Designing a minibinder against ribosomal protein bL21

How can a small protein hold a surface that mixes exposed strand backbone, greasy side chains and charged groups? It must pair hydrogen bonds and cover nonpolar patches without burying charges unpartnered. The target here is bacterial large ribosomal subunit protein bL21, and the binder has 90 residues.

Target sequence: MSKEYAVINAGSKQYVVSQGDILRIETVGKEKGEEITFTPIAIKNGDLLVTDKEVLKDKSVKGTVVRNGRAKKIVVFKMKRRKDERKKRGHRQNFTEVKITGIA

Starting binder: MTIEDLKELFKEHGFTLRIKISDPVRVKFEDLEYDEEYDVLMIFIIFEVEDKNGEIRIFEMEMRAKYSDEDILEIISIRANYALEILLNQ

Predicted structure:
């Protein structure tokens, strides 16, 4: 099993991704087949973990838009917070599905 | 760095850090073009940072449920330190 991953920002969230992963993010206004680039906050390659932002400036996480759509995402998730007990159920959202094609 | 080490680090700067890690959660993805549906197991991590005034900021991470506990702890440390750096530069 490869020990390669990256931590990226996409929209309002952070994701941990490996090459070949498909993720669903907030829509980014790109069409199927277009390339999207994410700025990593960390990259792990084998035993080497890179978190220095000066090194990371020259790195990127690349993906290809698989599709855009509008659908609900069904997540069964219990989260206990003060007055913010939020029901994680599907609600209609515009999304972009992206396949991670490279971490470099 | 352990979660307790991270909490102590935040406390030294006047913040209370709380971390919640979900059990694996099944998330459905639909491919409407090919009439396909598939499920992935995901883990969600919620970071709550309370300042001395009681104001809470929330950060959320998602990942596939395929990383080791050691990797998850490493990832938690990465995100927490990233968040702290932002908080200290405001």
């Amino acid at each position: 099993m490869s020990k390669e991953y990256a931590v990226i920002n996409a929209g309002s969230k952070q994701y941990v991704v490996s090459q070949g992963d498909i993720l669903r993010i907030e829509t980014v206004g790109k069409e199927k087949g277009e390339e999207i680039t994410f700025t990593p906050i960390a990259i792990k390659n084998g035993d080497l973990l890179v978190t220095d932002k000066e090194v990371l400036k020259d790195k990127s996480v690349k993906g290809t838009v698989v599709r855009n759509g509008r659908a609900k995402k069904i997540v069964v998730f219990k989260m206990k917070r003060r007055k913010d007990e939020r029901k994680k159920r599907g609600h209609r959202q515009n999304f972009t599905e992206v396949k991670i094609t490279g971490i470099a | 760095m352990t979660i307790e080490d991270l909490k102590e680090l935040f406390k030294e700067h006047g913040f209370t850090l709380r971390i919640k890690i979900s059990d694996p959660v099944r998330v459905k993805f639909e491919d409407l073009e090919y009439d396909e549906e598939y499920d992935v197991l995901m883990i969600f991590i919620i970071f709550e940072v309370e300042d001395k005034n009681g104001e809470i900021r929330i950060f959320e991470m998602e990942m596939r449920a395929k990383y080791s506990d050691e990797d998850i702890l490493e990832i938690i440390s990465i995100r927490a330190n990233y968040a702290l750096e932002i908080l200290l530069n405001q």

Every structure and effect on binding here is a model's prediction, presumably a reasonable guess but never a measurement.

At the start, the binder's fourth strand pairs with target Gln14 and Val16, while its second helix lies against target Tyr5, Ile41 and Leu49. Each candidate modifies the best design so far, the incumbent. Residues belong to the binder unless marked as the target's.

1. What does F29L+L32E+E60P do, in the second strand, a loop and the fourth strand? Result: the modelled interface deteriorates. Leu29 touches target Ile22 where phenylalanine met target Arg24, and Glu32 finds no partner. Pro60 keeps the backbone hydrogen bond to target Gln14, but proline lacks an amide hydrogen and may strain the strand.

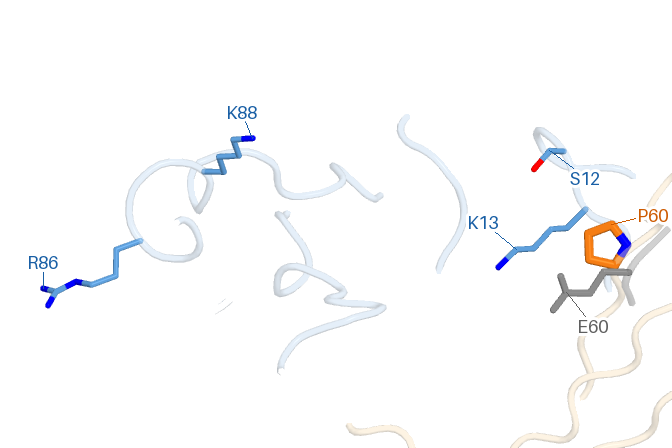
E60P near target Ser12 and Lys13, with the old side chain gray, the new one orange and target residues blue. Throughout, dashed lines are the polar contacts of just the one model drawn; only those that persist from model to model count as bonds in the text.

2. How does E62Q+M63Q+I75V fare, in the fourth strand and second helix? Result: predicted affinity decreases. Gln62 retains the backbone pairing but loses the salt bridge to target Lys13. Gln63 and Val75 still touch target Val16, though a polar amide and a shorter side chain may cover it less well.

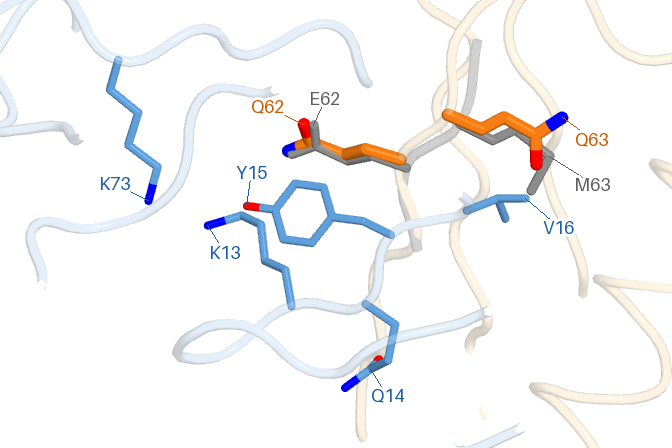
E62Q+M63Q with target Lys13, Gln14, Tyr15 and Val16.

3. What follows from E30Y+L32E+E85D, in the second strand, a loop and the second helix? Result: a predicted gain, and a new incumbent carrying all these changes. Tyr30 rests against target Arg67, which glutamate only grazed; aromatic rings suit arginine's flat guanidinium group. Glu32 now pairs with target Lys32, and Asp85 preserves the salt bridge to target Lys53. The credit cannot be divided.

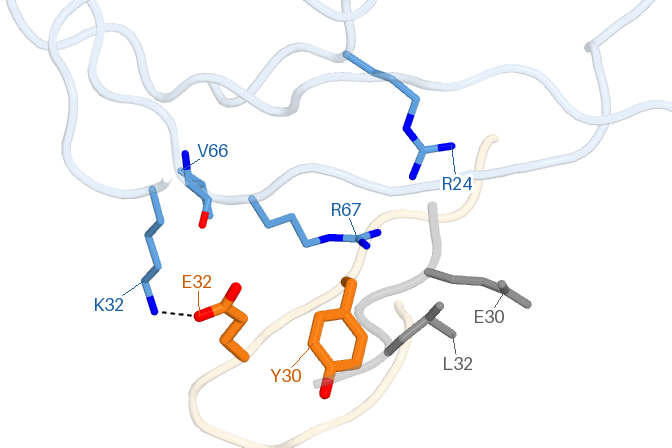
E30Y+L32E with target Arg24, Lys32, Val66 and Arg67.

4. And T16N+E32L+M61A, in the first strand, a loop and the fourth strand? Result: it comes out behind in the prediction. Leu32 trades the salt bridge for packing against target Lys32 and Val66. Ala61 scarcely reaches target Gln14, which methionine covered, so lost packing is a plausible cost. Position 16 stays off the interface.

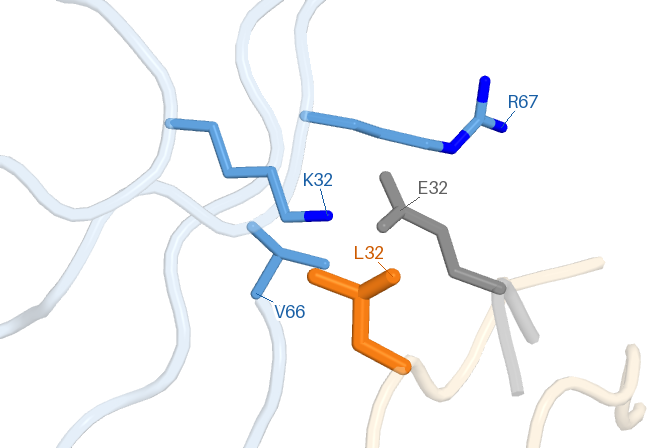
E32L with target Lys32, Val66 and Arg67.

5. Where does D23K+E60P+M61L lead, in a loop and the fourth strand? Result: the candidate is less likely to bind, by the model. Lys23 makes no lasting contact, while Leu61 extends its reach from target Gln14 to target Tyr15 and Val16. Elsewhere, contacts with target Ile74 and Phe77 are lost. Proline again falls under suspicion, although its backbone bond survives.

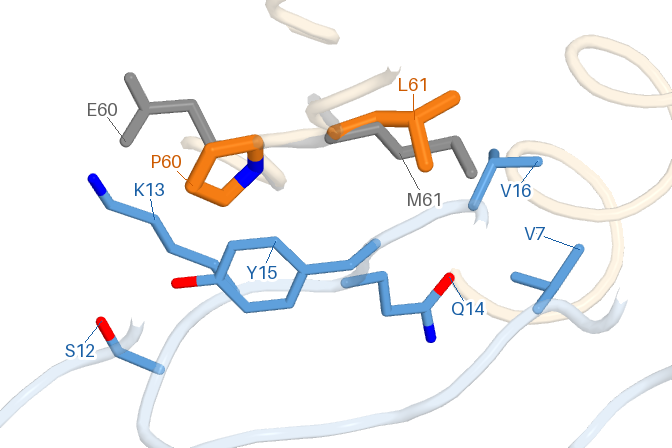
M61L+E60P with target Lys13, Gln14, Tyr15 and Val16.

6. What about E60P+S77N+Y82W, in the fourth strand and second helix? Result: a large predicted loss. Asn77 stays clear of the target, and Trp82 meets target Ile41 as tyrosine did. Lys20 and Ser22 again leave target Phe77. Proline recurs in losing candidates, but these contacts do not explain the size of this drop.

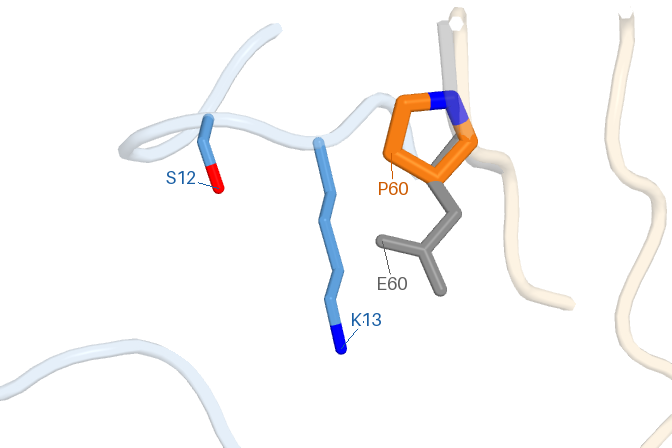
E60P with target Ser12 and Lys13.

7. How does the model judge E48D+R64L+Y67R, in the third strand, fourth strand and following loop? Result: the modelled interface deteriorates. Leu64 cannot keep arginine's salt bridge to target Asp21. Arg67 supplies a replacement but gives up tyrosine's packing on target Tyr5, perhaps a poor exchange. Asp48 loses only a glancing touch on target Met79.

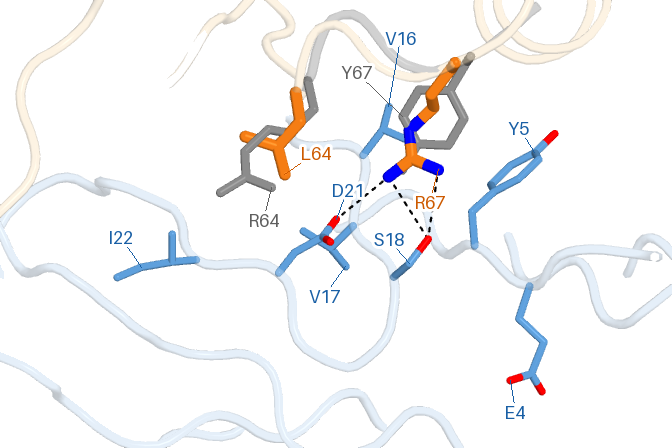
Y67R+R64L with target Tyr5, Val16, Ser18 and Asp21.

8. What comes of V27L+M61L+R79V, in the second strand, fourth strand and second helix? Result: predicted affinity increases, and this becomes the incumbent. Leu27 keeps hold of target Ile74, and Leu61 adds target Tyr15 to its contact with target Gln14. Val79 surrenders arginine's hydrogen bond to target Gln14, while Tyr82 now packs there and Ile78 reaches target Val7. Removing a long, charged side chain may let the helix settle, though no change is isolated.

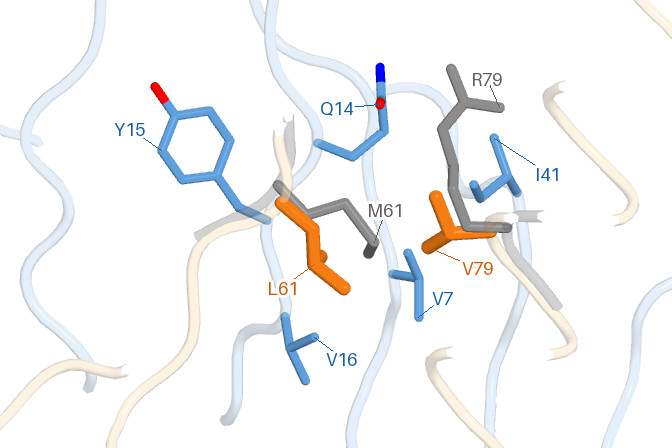
M61L+R79V with target Val7, Gln14, Tyr15 and Val16.

9. What happens with E32M+I46W+E60S, in a loop and the third and fourth strands? Result: the prediction hardly moves, so the incumbent stays. Ser60 keeps the backbone bond to target Gln14 without glutamate's salt bridge to target Lys13, and Trp46 loses isoleucine's contact with target Phe77. Neither lost contact looks essential. Position 32, already marginal in the incumbent, remains so.

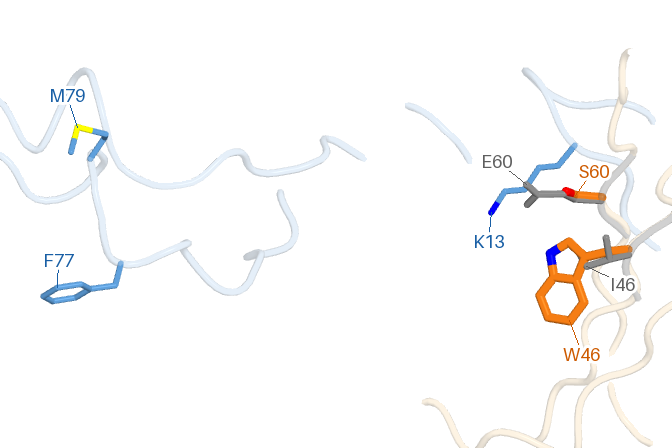
E60S+I46W with target Lys13, Phe77 and Met79.

10. How about E62A+R64K+I75V, in the fourth strand and second helix? Result: predicted affinity is about the same, and the incumbent stands. Ala62 keeps the strand pairing without a salt bridge to target Lys13. Lys64 still pairs with target Asp21, and Val75 still meets target Tyr5 and Val16. By inference, M63Q becomes the likelier liability in candidate 2.

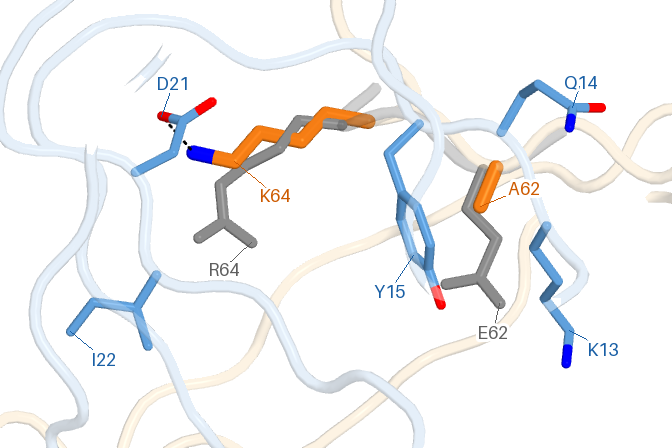
E62A+R64K with target Lys13, Tyr15, Asp21 and Ile22.

11. What does E60M+R64N+I78Y bring, in the same strand and helix? Result: it comes out far behind in the prediction. Met60 loses the salt bridge to target Lys13, and Asn64 leaves target Asp21 and Ile22 altogether. Tyr78 gains target Tyr5 and Thr51 but loses target Val7; its ring may be too bulky where isoleucine fitted.

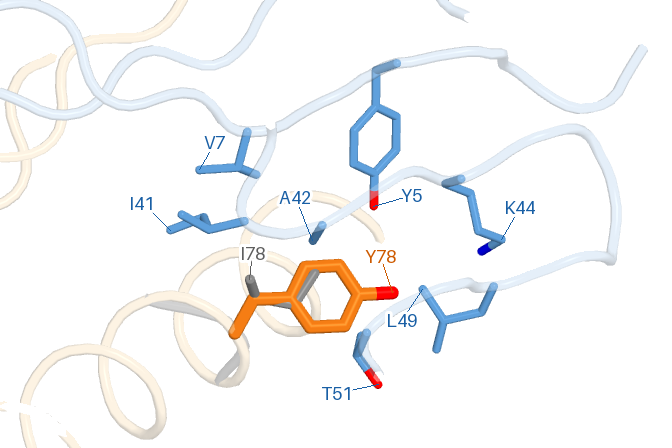
I78Y with target Tyr5, Val7, Ala42, Leu49 and Thr51.

12. Where does S22L+M63I+R64K land, in a loop and the fourth strand? Result: a predicted loss. Leu22 loses serine's contact with target Phe77, while Ile63 still touches target Val16. Lys64 keeps the salt bridge but not the hydrogen bond to target Ile22's backbone. Since candidate 10 tolerated that lysine, the other changes seem likelier causes.

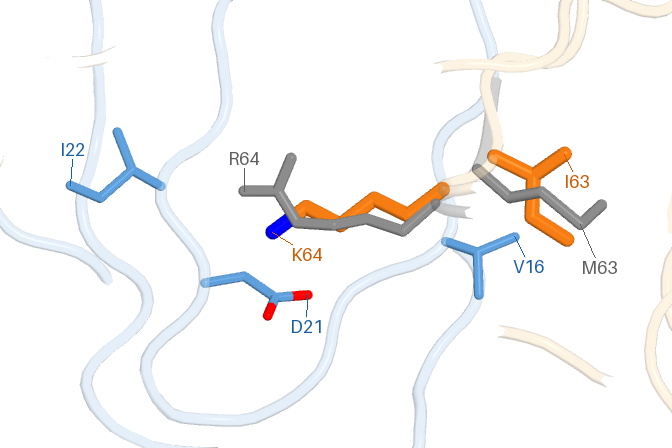
R64K+M63I with target Val16, Asp21 and Ile22.

13. What is the effect of K20A+L27M+D71A, in the first two strands and second helix? Result: the candidate finishes level in the prediction and is not adopted. Ala20 still touches target Phe77, and Met27 target Ile74, suggesting that various nonpolar groups serve there. Ala71 drops a salt bridge to target Lys3 at no evident net cost.

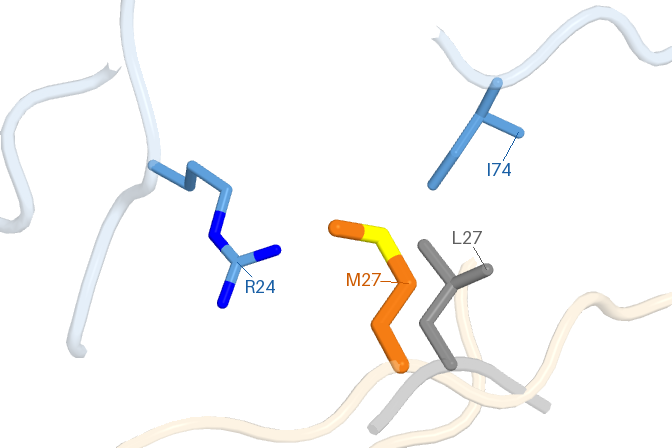
L27M with target Arg24 and Ile74.

14. How does S22R+D71F+V79A compare, in a loop and the second helix? Result: predicted affinity decreases. Phe71 swaps the salt bridge to target Lys3 for packing on target Tyr5 and Val16, and Ala79 stays marginal. Arg22 leaves target Phe77, and Lys20 does too. The loop may lack room for a larger residue.

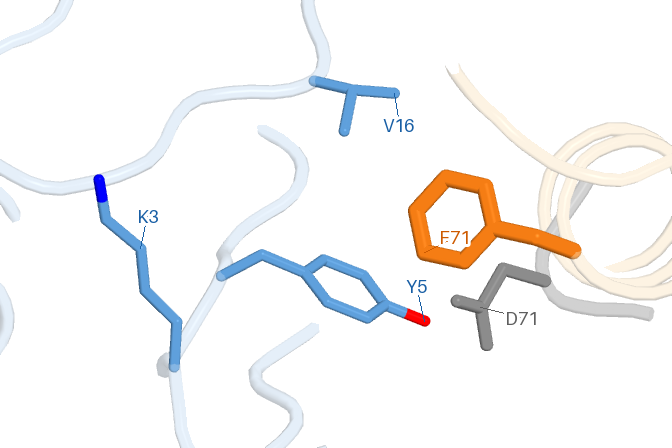
D71F with target Lys3, Tyr5 and Val16.

15. And K28Q+Y67F+Y82Q, in the second strand, a loop and the second helix? Result: the modelled interface is about as good, leaving the incumbent in place. Phe67 loses the hydrogen bond to target Ser18 but still covers target Tyr5 and Val16, so the ring probably matters more than the hydroxyl. Gln82 keeps only target Ile41, and position 28 had little contact to lose.

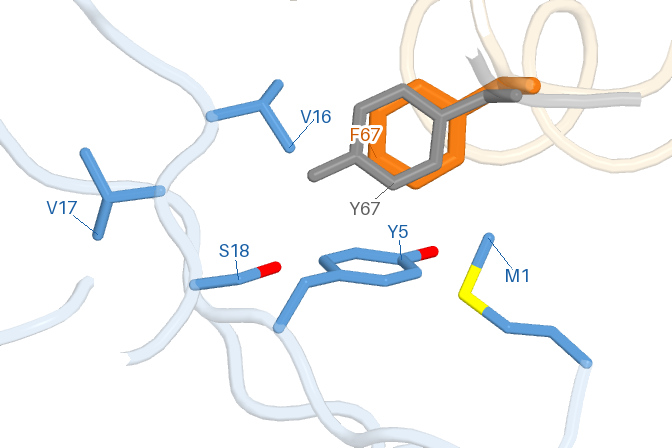
Y67F with target Tyr5, Val16 and Ser18.

16. What does I21Q+I46D+Y82W yield, in the first and third strands and second helix? Result: no clear predicted gain or loss, and no new incumbent. Gln21 and Asp46 both stay off target Phe77. Trp82 replaces tyrosine's hydrogen bond to target Asn9 with packing and retains target Gln14 and Ile41. Tryptophan alone therefore seems unlikely to explain candidate 6.

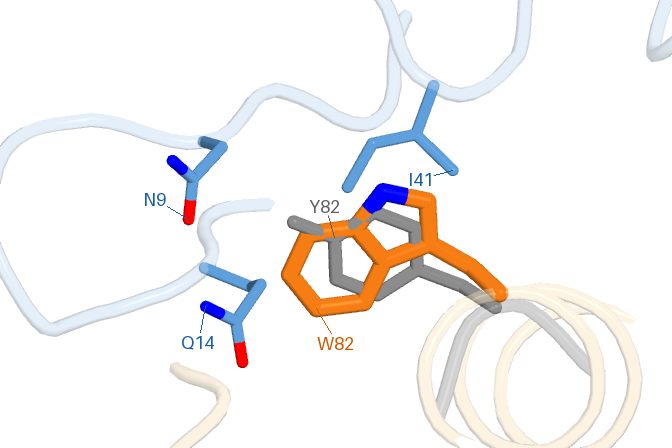
Y82W with target Asn9, Gln14 and Ile41.

17. What follows from S22F+F59Y+L61Y, in a loop and the fourth strand? Result: the candidate is much less likely to bind, by the model. Phe22 touches target Phe77, but Lys20 no longer does. Tyr61 loses leucine's contact with target Tyr15, and Tyr59 makes none. Salt bridges to target Asp21 and Lys53 also go, suggesting that the added bulk shifts the binder.

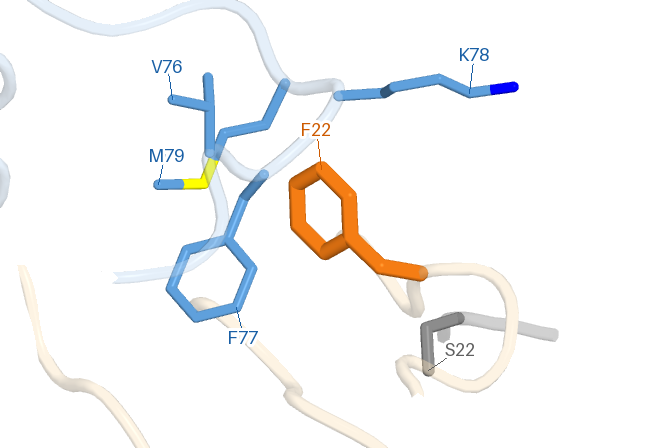
S22F with target Val76, Phe77, Lys78 and Met79.

The best design overall is candidate 8, carrying V27L+E30Y+L32E+M61L+R79V+E85D. It comes out far ahead of the start in the prediction, with a confidently modelled interface.

Final binder: MTIEDLKELFKEHGFTLRIKISDPVRLKFYDEEYDEEYDVLMIFIIFEVEDKNGEIRIFELEMRAKYSDEDILEIISIVANYALDILLNQ

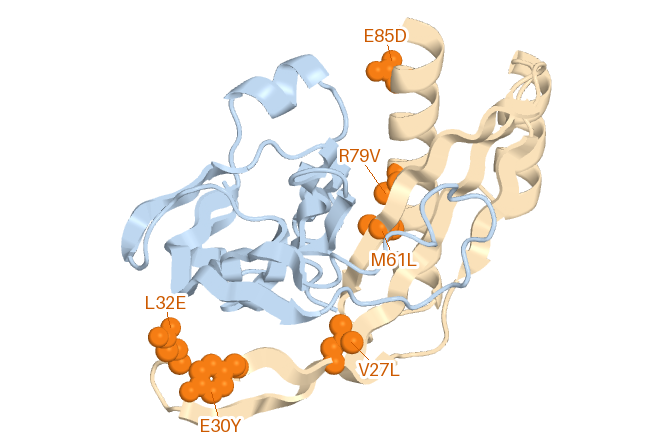
The final complex, with the target pale blue, the binder pale orange and side chains that differ from the start as orange spheres.

So what does this target want? Because changes came in groups, each preference is an inference. The predictions favor a strand pairing through positions 60 and 62 with target Gln14 and Val16, where the backbone seems to matter more than the charges. They favor nonpolar packing alongside: Leu61 on target Tyr15, Met63 and Ile75 or Val75 on target Val16, an aromatic ring at 67 on target Tyr5, and Ile78 against target Val7, Ala42 and Leu49.

Around that core, they favor arginine or lysine at 64 facing target Asp21, Tyr30 against target Arg67, leucine or methionine at 27 on target Ile74, valine at 79 and an acid at 85 near target Lys53. Positions 46 and 82 appear forgiving. They disfavor proline at 60, alanine or tyrosine at 61, glutamine at 63, uncharged residues at 64, tyrosine at 78 and large replacements for Ser22.